Tuning an antibody against a WXG100 protein from Dermabacter

The starting design was an antibody Fv set against a helical surface of a WXG100 family type VII secretion target from Dermabacter. Every structure and binding outcome described here was computed, not measured.

Target sequence: MNTTFIGMSPEQGVSTGEGLVSLATATTTALNTARESVQAAQWVGEDRDAFVANFEALATSIEALLTNLRTHGEQVKQEAAEQMQASAAS

Starting design: VH: QVQLVQSGAEVKKPGASVKVSCKASGYTFTNHLMNWMRQAPGQGLEWMGWIYPYNGYTTYADKFQGRVTFTLDTSISTAYMELSRLRSDDTAVYYCARLLVASEDGNTLTSIWGQGTLVTVSS VL: DVVMTQSPLSLPVTLGQPASISCRSSQSLLDNGILTLLHWYLQKPGQSPQLLIYLISNRASGVPDRFSGSGSGTDFTLKISRVEAEDVGVYYCMQDNGGLITFGQGTKLEIK

The two are predicted to dock like this:
Amino acid sequence: MNTTFIGMSPEQGVSTGEGLVSLATATTTALNTARESVQAAQWVGEDRDAFVANFEALATSIEALLTNLRTHGEQVKQEAAEQMQASAAS
Amino acid sequence: QVQLVQSGAEVKKPGASVKVSCKASGYTFTNHLMNWMRQAPGQGLEWMGWIYPYNGYTTYADKFQGRVTFTLDTSISTAYMELSRLRSDDTAVYYCARLLVASEDGNTLTSIWGQGTLVTVSS
Amino acid sequence: DVVMTQSPLSLPVTLGQPASISCRSSQSLLDNGILTLLHWYLQKPGQSPQLLIYLISNRASGVPDRFSGSGSGTDFTLKISRVEAEDVGVYYCMQDNGGLITFGQGTKLEIK
């Protein structure tokens, strides 16, 4: 339960949360583009299959980070919206 | 709905091999790593390795290198774990899992585990 | 090879009281230059394990807010602010160092 954002109004809270969600979405798109490029890449002298698999292991972890960012952005939006609703009711 | 369903319990003698299956449904099997873990009775979880179904590449934990083999049948979305030269201390529940999975609504993460397969190694 | 060491290994707790579980890694993230990720799993009696906390401090789907995670470097902590009966089980920390995974030994939480 967090009813106040230090140095941030509820309107700023909604805007910040929307920015975090947008950043997470754009970064997910970039990650998927990179994944496709890695899967399509050709090279000589190294074990390509190992690289592609280990990139996928890394990508799974990056997706977790991006899910976290999106979730916190949504939480910031929700808390700010609740503060605005509570203020209007009083 | 994402699901991992494992083959049934097995009883083996020392020196034998066992092959546990893990059938995936509800997602694109080739897109995601499949992890294998085991858990001896009263003991903790132990990671055995993973396989990437996209290309079949495997990584095994050092402890199991040389005794474990992960294989696939992608036509039926199934992963296999084979452990050879079984010893009594290989008695355990064996799990397949996806350890980090986006929830269906995309707001958080979960994990998906098979139900476990008890392998008993006894004389 | 990153070793994860949990303490305590057995944790009897009175209902409604807080609980704290420690996990220590043998290597710091800063020492190896590869991203090392820390997660917590809970295995309730008779069940498969389930993700509880991911990336040190984030609750997995369906996990109540009485669970929290913290830590950095080599030292990580899982806290339960008020233990409930359904919290019984074995808690594992897990690290992922470039796709190489190790679990802690587990902490068995019991109601006393």

H: and L: mark the antibody's heavy and light chains, each numbered sequentially, and residues without a prefix belong to the target.

In the starting model, CDR-H2 covered one end of the site with aromatic side chains. H:Trp50, H:Tyr52 and H:Tyr57 gathered around Ala53, H:Tyr52 hydrogen-bonded to Gln39, and H:Asn55 to the backbone of Asp49. Further along, leucines met the helix: H:Leu33 at Ala57, L:Leu37 at Ser61, H:Leu109 at Ala64 and Thr67, and L:Leu35 and L:Leu55 at Leu65. At the far end, hydrogen bonds joined L:Asn58 to Asn68 and the backbone of H:Asn107 to Thr71. Each step mutated the running best and was compared with it.

Step 1. L:G98I gave a side chain to a CDR-L3 glycine that had no lasting contact with the target. Predicted affinity rose, and the variant became the running best. The isoleucine rested against Leu58, so the gain probably came from covering a hydrophobic patch that glycine could not reach.

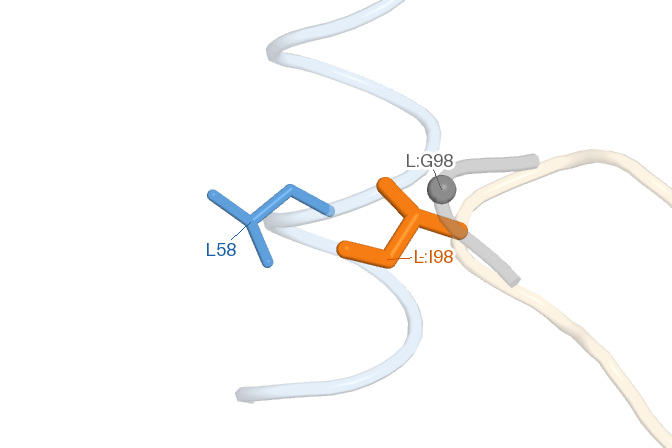
L:G98I beside Leu58, with old side chains in gray, new ones in orange and target residues in blue in all close-ups. The close-ups each come from a single predicted structure, whose polar contacts are dashed; the text follows the consensus of the predictions, so the two can differ.

Step 2. H:N55R replaced the CDR-H2 asparagine that lay against Asp49 and hydrogen-bonded to its backbone. Predicted binding was reduced, and the mutation was dropped. The variant could not be placed reliably. Arginine near an aspartate suggests a salt bridge, but a bond to the backbone depends on reach and angle, which the short amide may have supplied better.

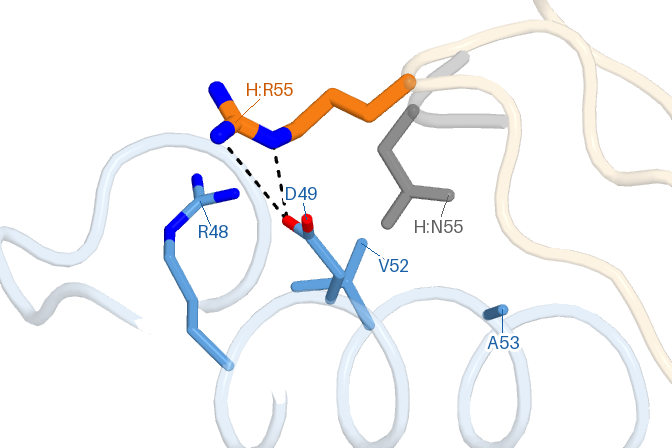
H:N55R with target residues Arg48, Asp49, Val52 and Ala53.

Step 3. H:N31R, H:N55F and L:L35I came together. H:Asn31 in CDR-H1 had grazed Glu56, H:Asn55 had bonded to Asp49, and L:Leu35 in CDR-L1 had leaned on Leu65. The predicted effect was strongly negative, so the running best stood. No dependable structure emerged. Phenylalanine cannot make asparagine's side-chain hydrogen bond, which made it a suspect, but this step did not separate the three mutations.

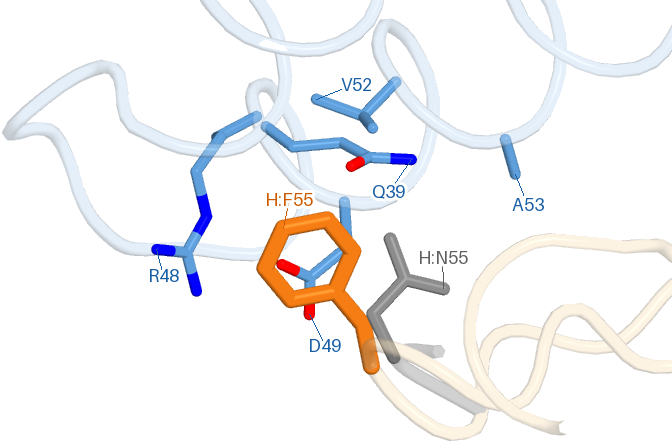
H:N55F with nearby target residues, including Gln39, Asp49 and Val52.

Step 4. H:N31Q, H:Y52F and H:L109Y altered all three heavy-chain loops. H:Asn31 had skimmed Glu56, H:Tyr52 had bonded to Gln39 while covering Val52, Ala53 and Glu56, and H:Leu109 had sat on Ala64 and Thr67. Predicted affinity fell sharply, and the set was discarded. The new contacts were uncertain. Losing the hydroxyl that could bond to Gln39, or crowding the helix with a larger residue at H:109, could each have contributed.

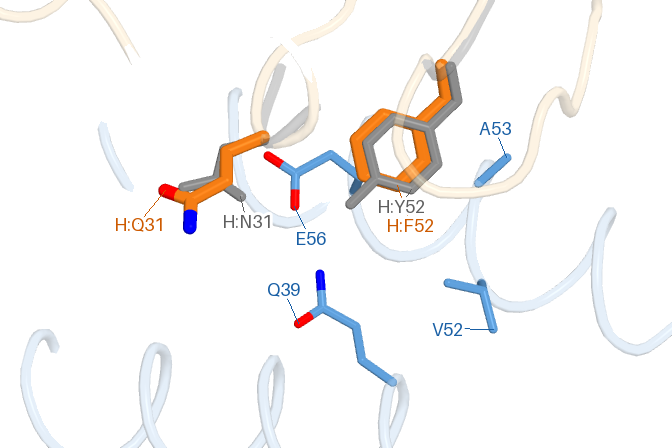
H:Y52F and H:N31Q laid onto the earlier design's pose, with Gln39, Val52, Ala53 and Glu56.

Step 5. H:H32R and H:Y57R introduced two arginines, replacing a histidine at the fringe of Glu56 and a tyrosine spread over Asp49, Ala50 and Ala53. The variant was expected to be a much weaker binder and was not kept. Its position on the target was unresolved. Alanines leave a shallow surface that suits a flat ring, and positive charge near the acidic residues may have been a poor substitute.

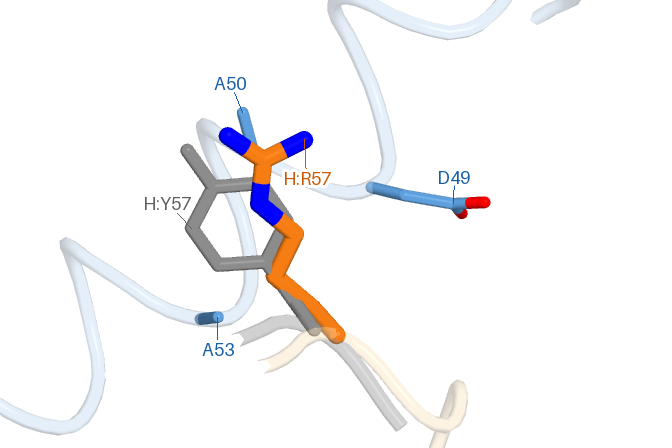
H:Y57R with Asp49, Ala50 and Ala53.

Step 6. H:Y57L exchanged the same ring for leucine, while L:Y54A trimmed a framework tyrosine that brushed Ala64, Thr67 and Asn68. Predicted binding was greatly reduced, and neither mutation was retained. With no trustworthy model of the complex, the loss of either ring remained a possible cause.

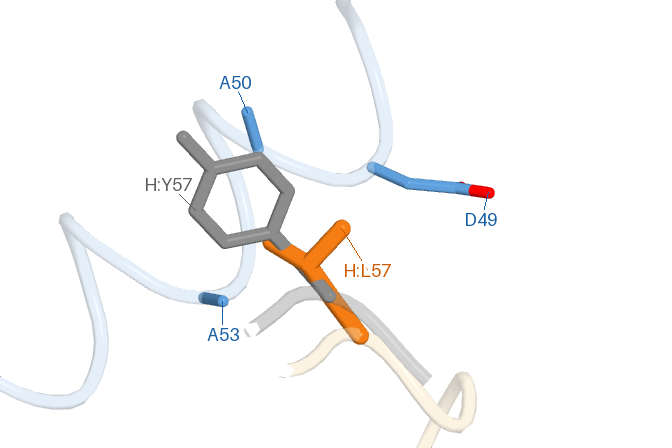
H:Y57L with Asp49, Ala50 and Ala53.

Step 7. H:Y57N put a small amide in place of the ring over Asp49, Ala50 and Ala53, and L:G99W enlarged a CDR-L3 glycine that only just reached Ala57. Predicted affinity fell, leaving the running best in place. The binding geometry was unclear. Asparagine would cover less surface than tyrosine, and tryptophan may have lacked room, but their separate effects were unknown.

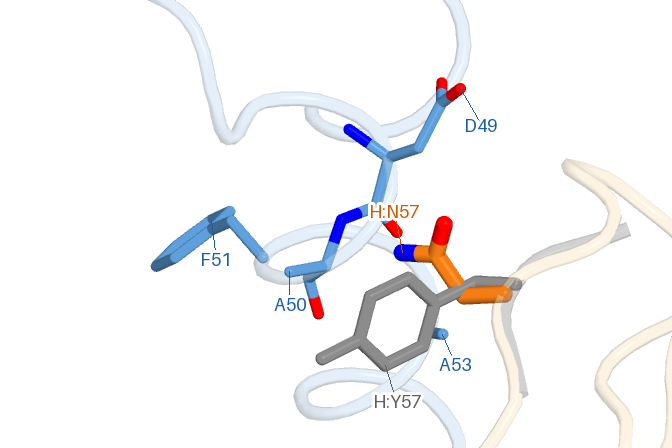
H:Y57N laid onto the earlier design's pose, with Asp49, Ala50, Phe51 and Ala53.

Step 8. L:D96H changed a CDR-L3 aspartate in faint contact with Ser61. The predicted effect was negative, and the aspartate stayed. The variant had no reliable placement, and so slight an original contact did not explain the loss.

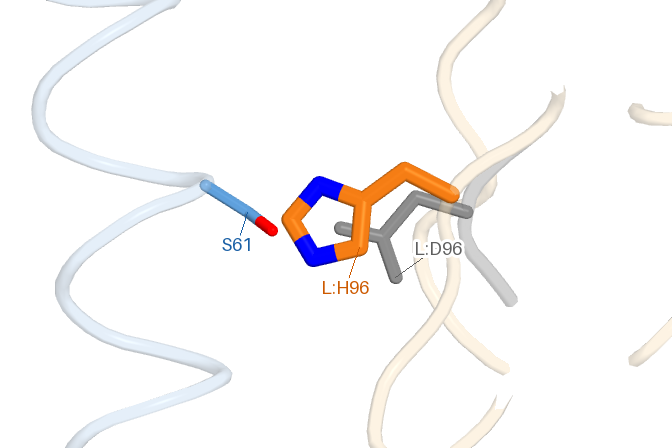
L:D96H beside Ser61.

Step 9. L:N58L replaced the CDR-L2 asparagine that both touched and hydrogen-bonded to Asn68. Predicted affinity fell steeply, and the mutation was rejected. The new contacts could not be established. Leucine is close to asparagine in size but its side chain cannot hydrogen-bond, so this position probably depended on the pairing of two amides.

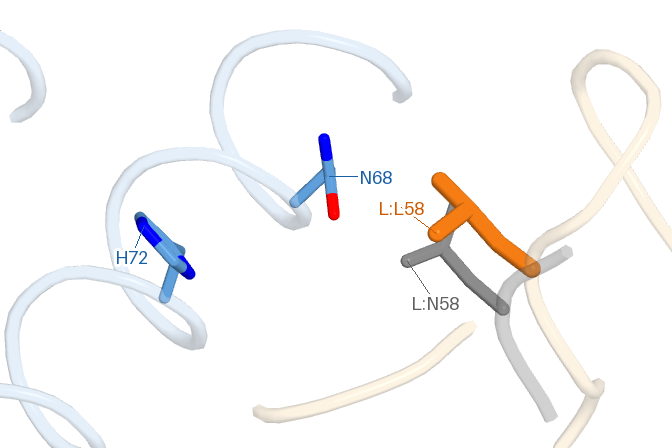
L:N58L with Asn68 and His72.

Step 10. H:N31R and L:L35I returned, this time with H:L100G in CDR-H3. H:Asn31 had grazed Glu56, L:Leu35 had rested on Leu65, and H:Leu100 had lightly met Thr60 and Ala64. Predicted binding was greatly improved, and all three entered the running best. H:Arg31 still only grazed Glu56, H:Gly100 skimmed Thr60, and L:Ile35 stayed on Leu65. Around them, L:Leu37 gained packing against Leu65, L:Tyr54 against Thr67 and L:Leu55 against Asn68, while H:Leu109 lost its packing with Thr67 and L:Asn58 with Asn68. Removing bulk from CDR-H3 may have let the light chain settle more snugly, though no single mutation could be credited. The result also pointed toward H:N55F as the trouble in step 3.

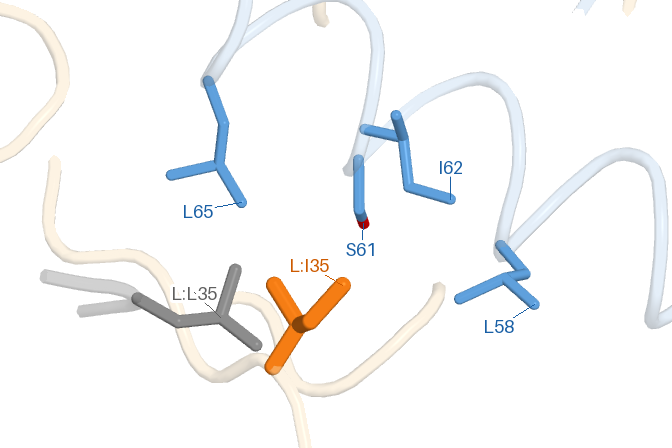
L:L35I, with the old binder laid onto the new pose, near Leu58, Ser61, Ile62 and Leu65.

Step 11. H:Y52Q replaced the tyrosine that bonded to Gln39 and lay across Val52, Ala53 and Glu56. The result was expected to be a far weaker binder, so tyrosine remained. No convincing arrangement was found for the complex. Glutamine can hydrogen-bond, but it probably lacked the reach and broad face that let tyrosine bond and pack at once.

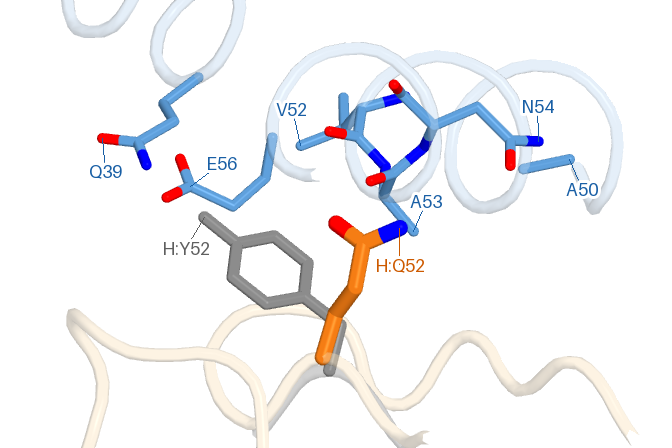
H:Y52Q laid onto the earlier design's pose, with target residues including Gln39, Val52, Ala53 and Glu56.

Step 12. L:L37F enlarged the CDR-L1 leucine that now touched both Ser61 and Leu65. The predicted effect was strongly negative, and the variant was set aside. Its contacts were uncertain. Since both side chains are hydrophobic, shape was the likelier problem, with a rigid ring perhaps too large for the space.

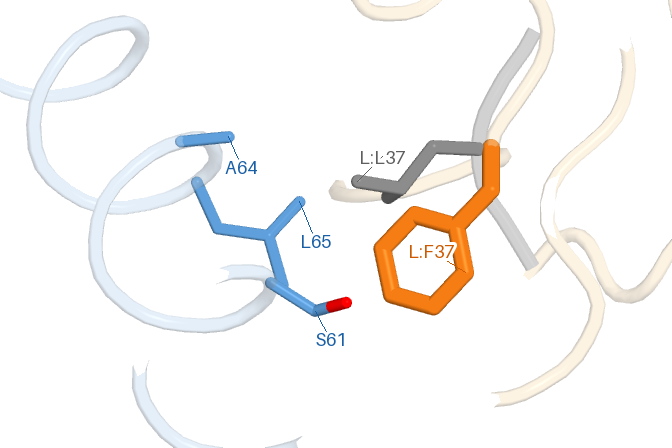
L:L37F laid onto the earlier design's pose, with Ser61, Ala64 and Leu65.

Step 13. L:Y54A, now on its own, removed the framework ring that had come to rest on Thr67. Predicted binding was essentially unchanged, and the running best kept its tyrosine. Alanine made no consistent contact, but H:Leu109 regained its packing against Thr67, possibly compensating. This suggested that H:Y57L had driven the loss in step 6, although the surrounding design had changed since then.

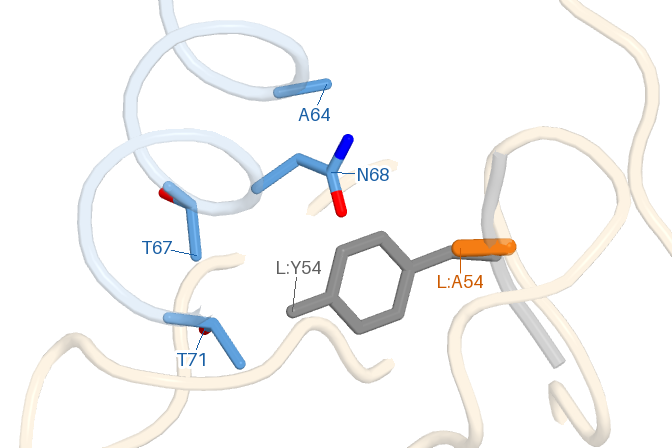
L:Y54A with Ala64, Thr67, Asn68 and Thr71.

Step 14. H:S103D and H:T108E added two acids to CDR-H3, where the serine had made no regular contact and the threonine had brushed Thr67. Predicted affinity fell a long way, and both were dropped. There was no dependable structure to explain it. One possibility was repulsion, since this stretch of the target carries Glu63 and Glu74 and the loop already held acidic residues.

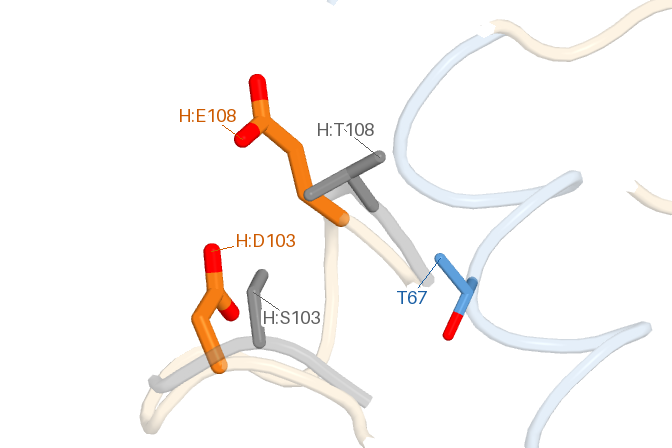
H:T108E and H:S103D laid onto the earlier design's pose, with Thr67.

Step 15. H:Y57K was paired with H:N107D. The tyrosine had covered Asp49, Ala50 and Ala53, while the CDR-H3 asparagine by now lay against Arg70 as well as making its backbone bond to Thr71. Predicted binding was much reduced, and the running best held. Both new charges had plausible partners, in Asp49 and Arg70, yet the complex could not be modelled with confidence. Every variant lacking H:Tyr57 had fared worse, which suggested that the ring mattered, although it was never mutated alone.

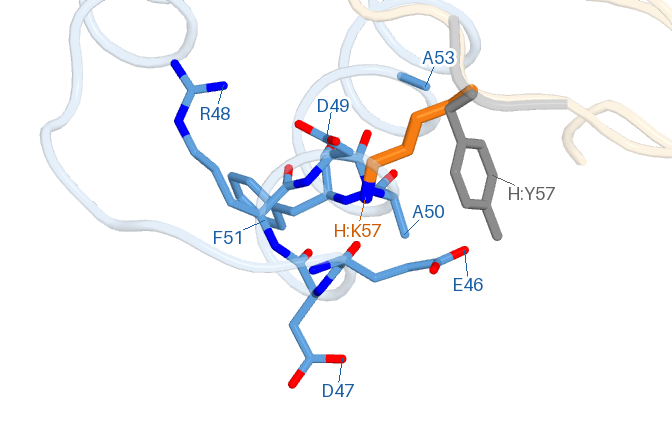
H:Y57K laid onto the earlier design's pose, with target residues including Asp47, Asp49, Ala50 and Ala53.

Step 16. L:I35W put the largest side chain where isoleucine had met Leu65. This variant was expected to be a much weaker binder and went no further. The tryptophan found no stable contact, and the antibody shifted on the target. A spot that accepted leucine and isoleucine apparently could not house the double ring.

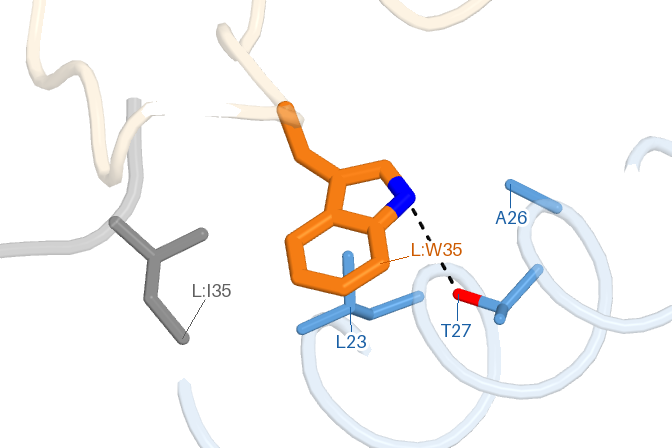
L:I35W, with the old binder laid onto the new pose, and target residues Leu23, Ala26 and Thr27.

Step 17. H:Y52R and H:N107L changed both ends of the site: the tyrosine spanning Gln39, Val52, Ala53 and Glu56, and the asparagine beside Arg70 and Thr71. Predicted affinity fell heavily, and neither was carried forward. The new geometry was unresolved. Given step 11, losing the tyrosine could have been enough, even with Glu56 available to the arginine, so the effect of the leucine remained open.

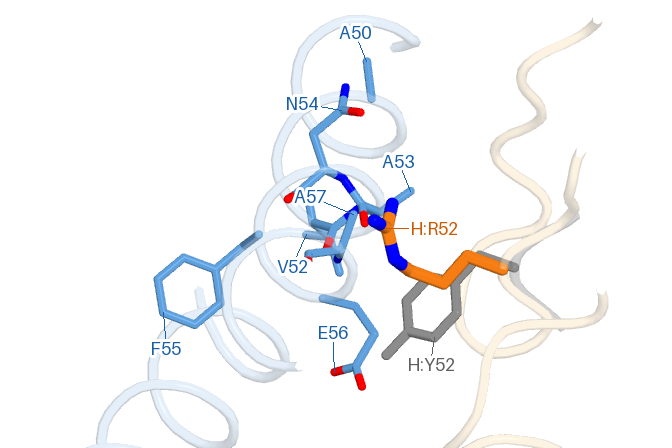
H:Y52R laid onto the earlier design's pose, with target residues including Val52, Ala53 and Glu56.

Step 18. H:Y54G removed a CDR-H2 tyrosine that lay on Gln39 and Val52 and hydrogen-bonded to the Gln39 backbone, while H:D105Q neutralized a CDR-H3 aspartate at the edge of Arg70. The predicted effect was positive, and the pair joined the running best. Glycine made no lasting contact, glutamine only grazed Arg70, and H:Tyr52 lost its packing against Val52. These contacts did not explain the gain. Glycine may have eased the loop's conformation, or a less acidic CDR-H3 may have helped, which would agree with step 14.

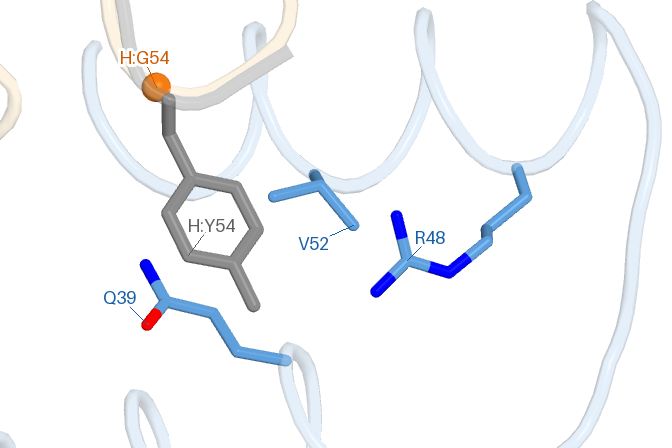
H:Y54G with Gln39, Arg48 and Val52.

The best design overall came from step 18 and carried L:G98I, H:N31R, H:L100G, L:L35I, H:Y54G and H:D105Q. It was expected to be a much stronger binder than the starting design, although its modelled interface was only moderately confident.

Final design: VH: QVQLVQSGAEVKKPGASVKVSCKASGYTFTRHLMNWMRQAPGQGLEWMGWIYPGNGYTTYADKFQGRVTFTLDTSISTAYMELSRLRSDDTAVYYCARLGVASEQGNTLTSIWGQGTLVTVSS VL: DVVMTQSPLSLPVTLGQPASISCRSSQSLLDNGIITLLHWYLQKPGQSPQLLIYLISNRASGVPDRFSGSGSGTDFTLKISRVEAEDVGVYYCMQDNIGLITFGQGTKLEIK

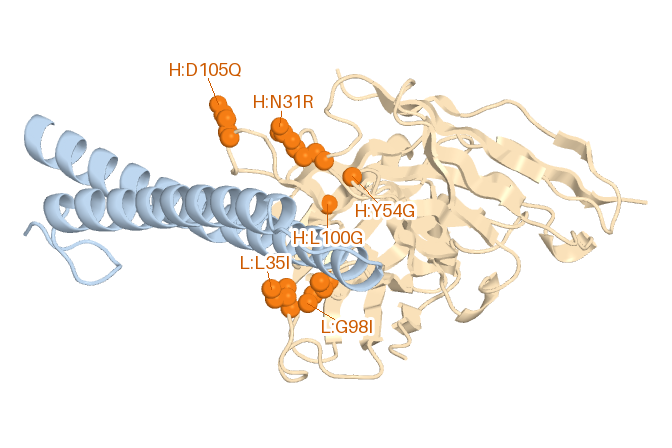
The whole final complex, with the target in pale blue, the binder in pale orange and side chains that differ from the start as orange spheres.

For this target, the predictions favored aromatic rings at one end of the site, branched hydrophobic side chains in the middle, and hydrogen bonds at both ends. Over the shallow surface around Ala53, they favored tyrosine at H:52, which also reached Gln39, and probably at H:57. Short amides were preferred at H:55 for the Asp49 backbone and at L:58 for Asn68. In between, isoleucine at L:98 covered Leu58, while leucine at L:37 and a residue of similar size at L:35 fitted against Leu65. H:Leu33, H:Trp50 and L:Leu55 also lined the final interface but were never varied. Some contacts appeared dispensable, including those of H:Tyr54 and L:Tyr54.

The predictions disfavored bulky rings at L:35 and L:37, replacement of the hydrogen-bonding side chains at H:52, H:55 and L:58, and histidine at L:96. Variants that added acids to CDR-H3 also fared poorly, as did those that traded a close-fitting CDR-H2 residue for arginine or lysine, even with a target acid nearby.